The target was ribosome-binding factor A from Deferribacterales.

Target sequence: MQETLRTKRFAELIRQEVSNVIRDSVHDPKVKDVVITAVKVNVDLDLARIYWTTYNNDALKGIQAGLERSAGFIRKEILKSVRSKKVPKLEFIIDDSRQEADRIDGLLSLIEKENH

Starting minibinder sequence: SIEEIVDKLYDLALKDEEKLEEYAKEQFEKLDPVAIYEILVQFLLRAHKEKDLKRAEKLLVAIEVAEDVMGPSEYFERVKKKTKKVIKRLKKEQ

Here is the predicted structure of the unmutated complex.
Amino acid sequence: MQETLRTKRFAELIRQEVSNVIRDSVHDPKVKDVVITAVKVNVDLDLARIYWTTYNNDALKGIQAGLERSAGFIRKEILKSVRSKKVPKLEFIIDDSRQEADRIDGLLSLIEKENH
Amino acid sequence: SIEEIVDKLYDLALKDEEKLEEYAKEQFEKLDPVAIYEILVQFLLRAHKEKDLKRAEKLLVAIEVAEDVMGPSEYFERVKKKTKKVIKRLKKEQ
Repeated sequence: MQETLRTKRFAELIRQEVSNVIRDSVHDPKVKDVVITAVKVNVDLDLARIYWTTYNNDALKGIQAGLERSAGFIRKEILKSVRSKKVPKLEFIIDDSRQEADRIDGLLSLIEKENH
Repeated sequence: SIEEIVDKLYDLALKDEEKLEEYAKEQFEKLDPVAIYEILVQFLLRAHKEKDLKRAEKLLVAIEVAEDVMGPSEYFERVKKKTKKVIKRLKKEQ
């Protein structure tokens, strides 16, 4: 997704509103453990990718499923609270930064092997 | 893309250190720390494979830019330590 000043500011609004709705209005206890790490919005402002993580790594699939079930409800709650003409569709994505860093660490270890 | 950034850093490293620093700063300000980490590691892997001592030394400059933009990071320390080892190894081989 291409980022502009407009999409970055809208993404921050969406991040704040999603976080507020999860804290205040979502009743699923697994979803309550979610931390939103980033939001990216497309140029048309009709899709928001909501990156999330949790300290409870054993529940990732359950949290993802709960977020997917709650996406429509969360979007409706945001529509009640914002003065925007559009609230994007919400797509929840596990933030895999730790796994990517581990992969990169693996690349770094190749230097020690003295490959031909 | 990460590959394009690595390619340009790699080119600039031997041509113009000031432009290397400027380009690194411009790109790193737009990226998260894990993306910067990958760029630095890919640069090191390439310099190591090509036995390019000068580029390995210039990578320390790019790492310093990353630290200036993002602050201290375990990622940047990991690649810095490995870069210094590569530099030492290449100097013994020259």

All structures and binding effects described here were predicted by computation, not measured.

Trial 1, R78K/V86K/R89F in the binder's helix 5, was predicted to be tolerated, leaving the starting design as the running best. K78 preserved the salt bridge to target D105. K86 traded contact with target I111 for a hydrogen bond to N115, while F89 gave up the salt bridge to target E114 and only grazed N115. Gains and losses may have cancelled.

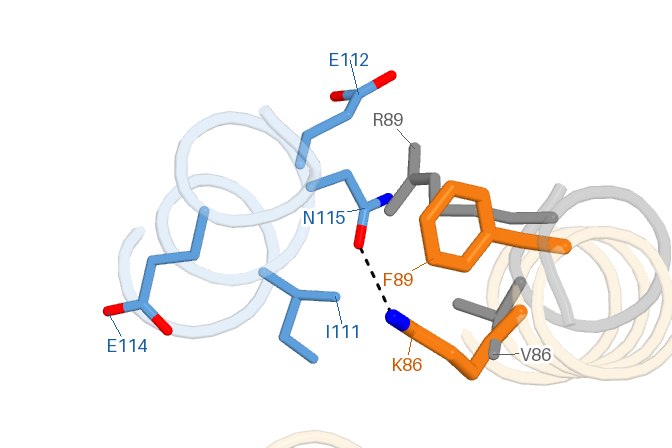
R89F and V86K, with old side chains in gray, new ones in orange, and target I111, E112, E114 and N115 in blue. Dashes in these pictures mark polar contacts in a single prediction; the discussion ignores those that don't recur across predictions.

With H48R in trial 2, computed binding went down. The histidine, in binder helix 3, had rested against target I111, and the arginine variant could not be placed reliably. A long, charged side chain may have suited that hydrophobic neighbour poorly, at least in this design.

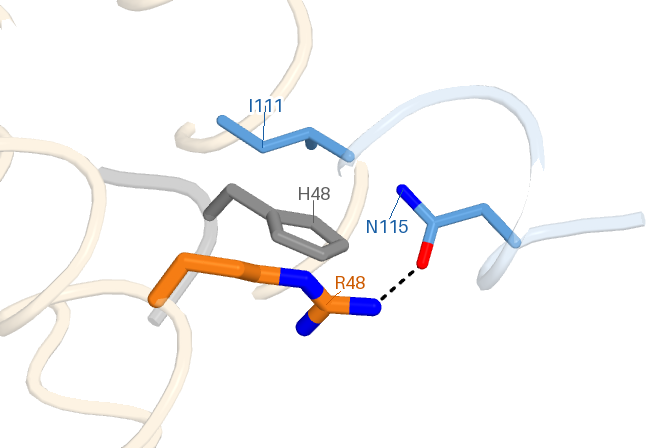
H48R beside target I111 and N115.

Trial 3, H48M, scored far below the running best. Again the binder's placement was uncertain. Since methionine is nonpolar, hydrophobicity alone seemed unable to replace whatever histidine provided beside target I111.

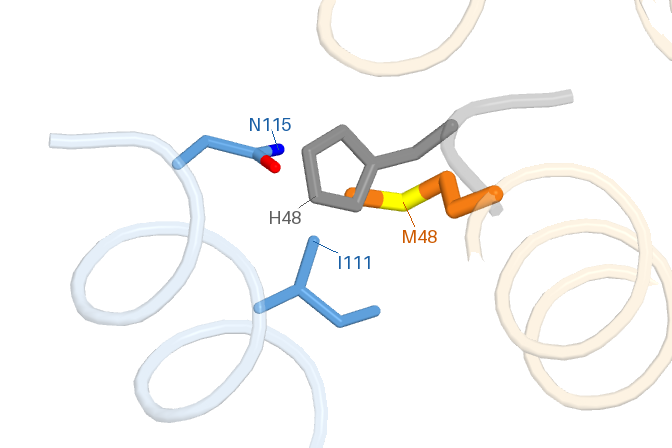
H48M with target I111 and N115.

V41F, in trial 4, was predicted to be severely damaging. This helix 3 valine had nestled among target I104, L107 and L108. The variant had no dependable binding geometry, perhaps because the ring was too bulky to fit between the helices.

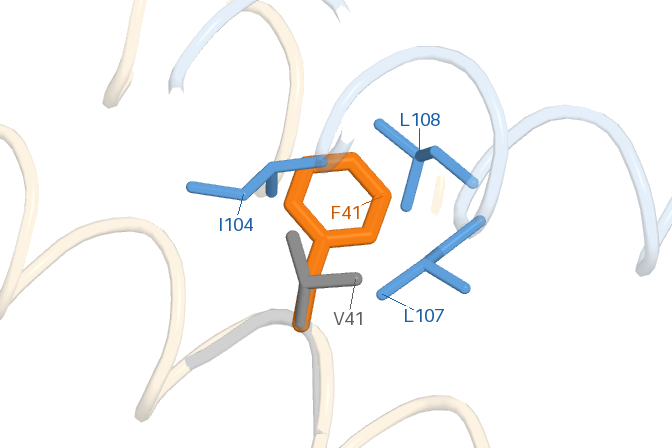
V41F laid onto the earlier design's pose, with target I104, L107 and L108.

In trial 5, P72W improved the modelled interface and became the running best. The loop proline had made no lasting target contact. The binder shifted, and tryptophan lay against A11, E12 and R15 of a target helix and I36, T37 and A38 of a target strand, its backbone hydrogen-bonded to that of target V39. The broad indole appeared well suited to spanning helix and strand. Binder E67 also gained a salt bridge to target K8.

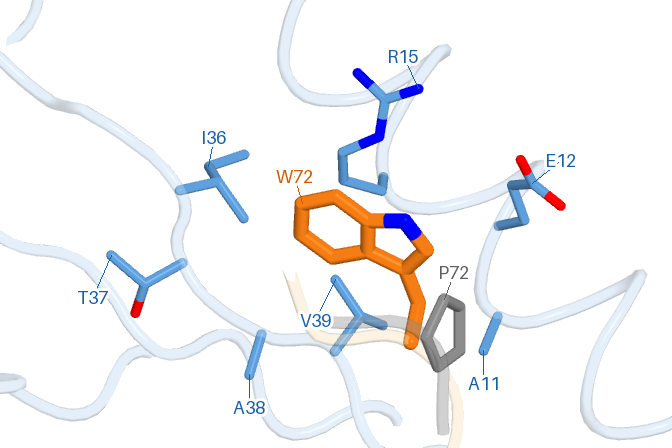
P72W, with the old binder laid onto the new pose, among target A11, E12, R15 and I36 to V39.

Trial 6, S73A/E74K/Y75F, was predicted to diminish binding. In a shifted pose, A73 lost contact with target A38, and K74 met target Y55 instead of hydrogen-bonding to the T37 backbone. F75, lacking the hydroxyl, lost the bond to target D95, though it gained contacts with S97 and R98. Slipping off the target strand may have been the cost, but no single swap could be blamed.

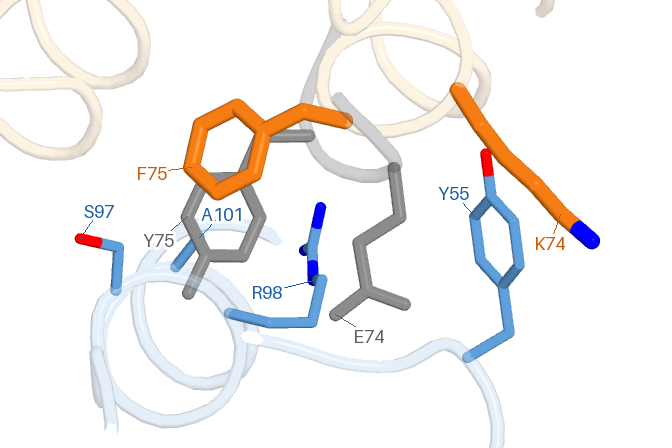
Y75F and E74K, with the old binder laid onto the new pose, near target Y55, S97, R98 and A101.

E74P in trial 7 sent computed binding sharply down. Binder E74, in helix 5, had shared a backbone hydrogen bond with target T37, and the variant could not be positioned with confidence. Proline has no amide hydrogen and constrains the backbone, either of which could have disrupted that pairing.

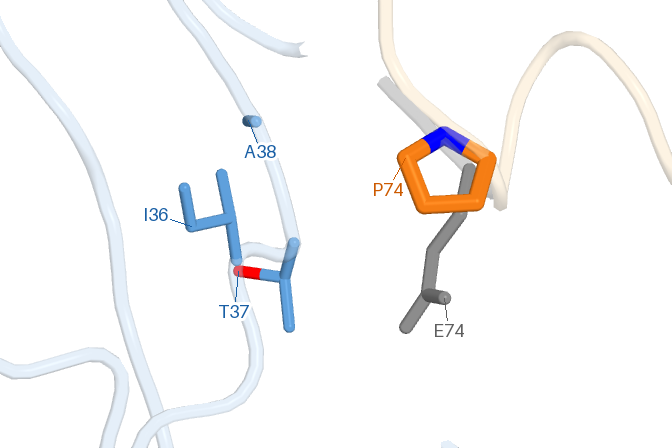
E74P laid onto the earlier design's pose, beside target I36, T37 and A38.

Trial 8, E21K, scored about level with the running best and was not kept. Neither side chain at this helix 2 position held a target contact, which probably explained the indifference to charge reversal.

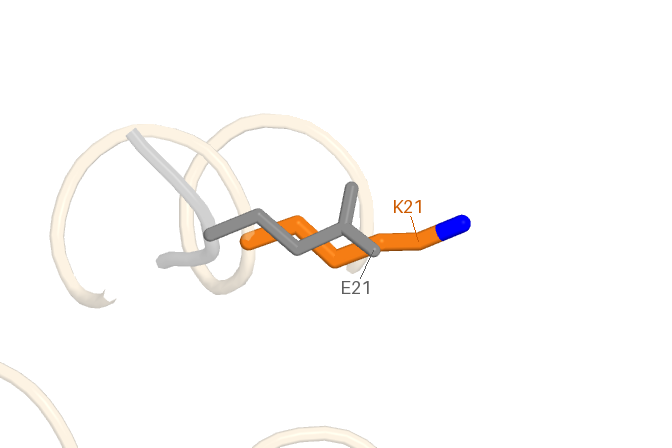
E21K, with no target residue close enough to draw.

The modelled interface deteriorated in trial 9, with V41A/V69L/R78D. The smaller A41 still reached target L108 but lost I104, and D78 replaced a salt bridge to target D105 with a like charge beside it. L69 gained a backbone hydrogen bond to target K40. Thinner packing and repulsion were both plausible causes, but could not be separated.

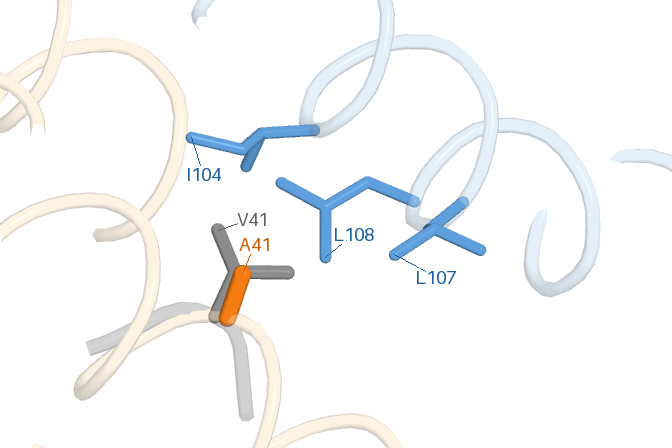
V41A facing target I104, L107 and L108.

Trial 10, P33Y, was predicted to boost binding and joined P72W in the running best. The helix 3 proline had only brushed target A38, whereas tyrosine settled against both A38 and Y51. Its larger ring probably covered the target's strand surface better, outweighing lost contacts from binder M70, W72 and S73.

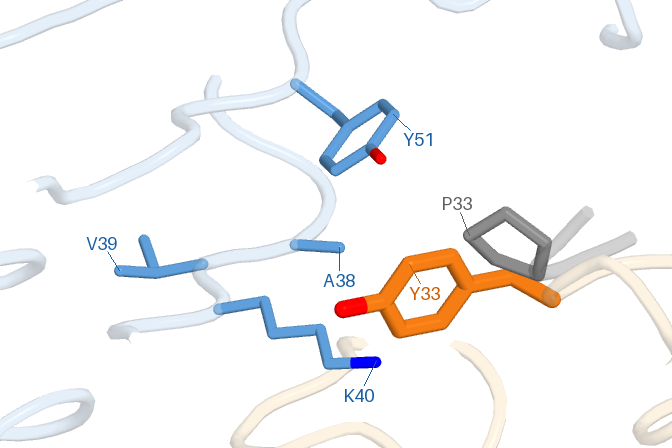
P33Y with target A38, V39, K40 and Y51.

H48R/E74V/R78K, in trial 11, was predicted to be advantageous, and all three swaps were carried forward. R48 only skimmed target I111, where histidine had packed, and K78 maintained the salt bridge to target D105. V74 kept the backbone bond to target T37 and added packing against it. Nearby, binder S73 bonded to the T37 backbone and W72 regained target I36. Valine was a plausible source of the gain, especially as H48R alone had scored below the starting design, but no variant isolated it.

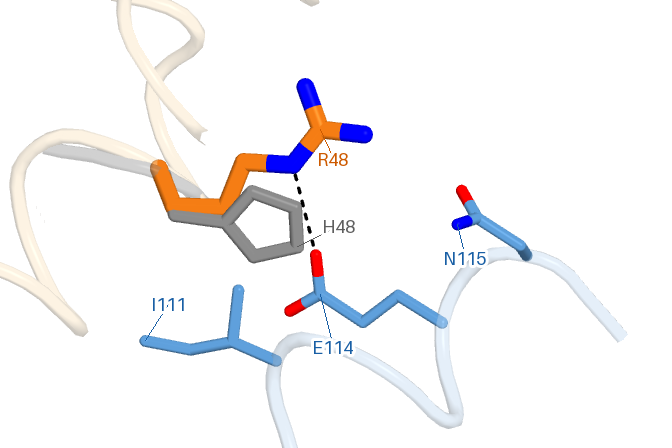
H48R near target I111, E114 and N115.

In trial 12, E38Y left computed binding essentially unchanged and was not retained. The helix 3 glutamate had formed a salt bridge with target R103 while sitting near the like charge of E100. Tyrosine shed both, kept contact with target I104 and added L107, apparently an even trade.

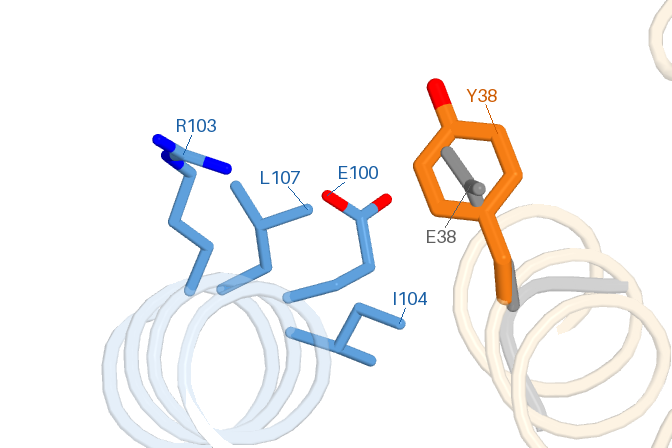
E38Y among target E100, R103, I104 and L107.

Trial 13, the reversion W72P, scored far below the running best. Proline kept the backbone bond to target V39 and touched A11 and E12, but lost R15, I36, T37 and A38. This suggested that the tryptophan's value lay largely in the surface its side chain covered.

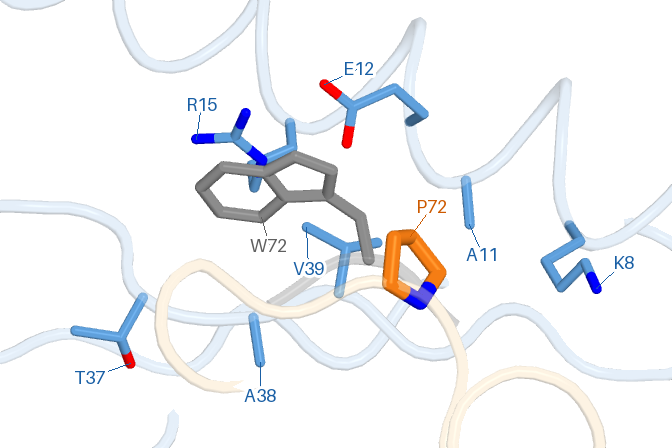
W72P with target K8, A11, E12, R15 and T37 to V39.

E67W/G71R/K78Y, in trial 14, was predicted to be highly damaging. No trustworthy arrangement of the complex emerged. The swaps removed the binder's salt-bridge partners for target K8 and D105 and put a large side chain on a loop glycine next to target V39. Any of these could have contributed.

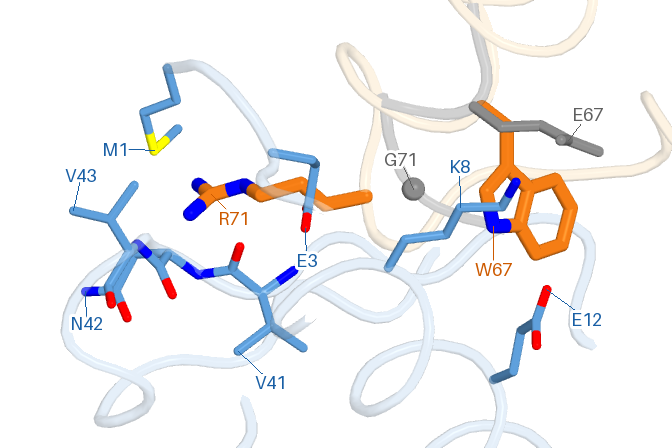
G71R and E67W laid onto the earlier design's pose, near target E3, K8, E12 and V41 to V43.

With G71I in trial 15, the modelled interface deteriorated markedly. Glycine had scarcely reached target V39, while isoleucine contacted target T7, K8, A11 and K40, so the contacts did not explain the loss. The loop may have needed glycine's small size or backbone freedom to seat binder W72.

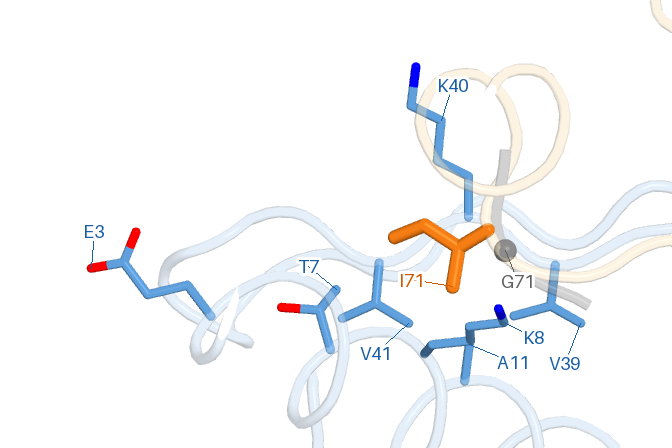
G71I among target T7, K8, A11, V39 and K40.

Trial 16, A35D, was predicted to be neutral, and the running best stood. Neither alanine nor aspartate at this helix 3 position engaged the target consistently.

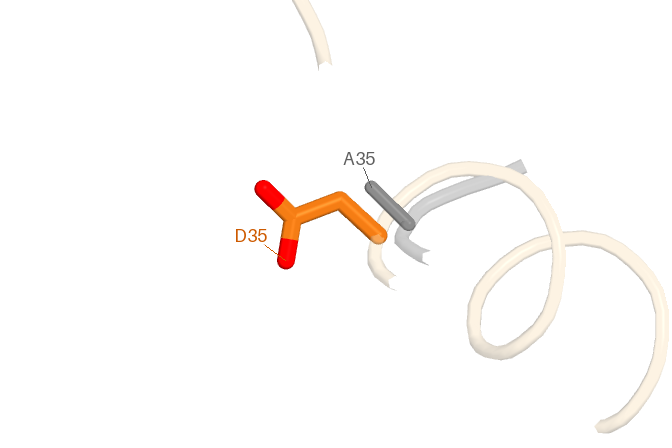
A35D, with no target residue near enough to show.

The overall best design came from trial 11 and carried P33Y/H48R/P72W/E74V/R78K. It scored far above the start, and its interface was predicted with confidence.

Final sequence: SIEEIVDKLYDLALKDEEKLEEYAKEQFEKLDYVAIYEILVQFLLRARKEKDLKRAEKLLVAIEVAEDVMGWSVYFEKVKKKTKKVIKRLKKEQ

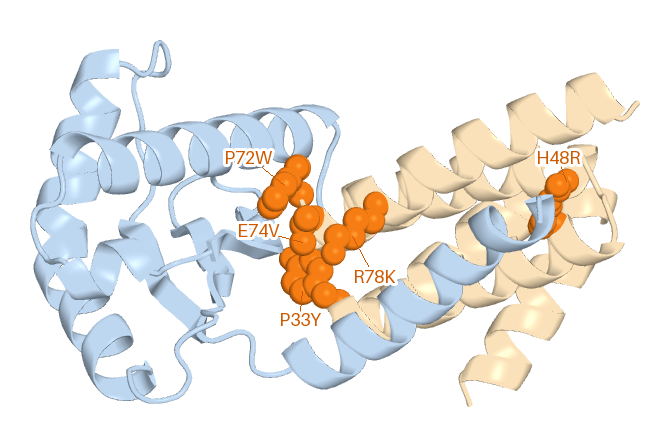
The whole final complex, with the target in pale blue, the binder in pale orange and side chains that differ from the start as orange spheres.

The predictions favored a binder that gripped two target surfaces. Along the target helix bearing I104, L107, L108 and I111, binder Y37, V41, L44 and L45 supplied hydrophobic packing, with a medium-sized side chain apparently best at 41. Positive residues at binder 78, 82 and 85 paired with target D105 and E112, and either lysine or arginine served at 78. On the target's strands and the helix beside them, the clearest predicted gains came from large aromatics, tryptophan at binder 72 and tyrosine at 33. These were accompanied by backbone hydrogen bonds from 72 and 74, a Y75 bond to target D95 and an E67 salt bridge to target K8.

The predictions disfavored proline at binder 72 or 74, a bulky replacement for G71, phenylalanine at 41 and methionine at 48, where arginine was carried forward only alongside other swaps. Less certainly, because the evidence came from combined swaps, they also argued against alanine at 41 and a negative charge facing target D105.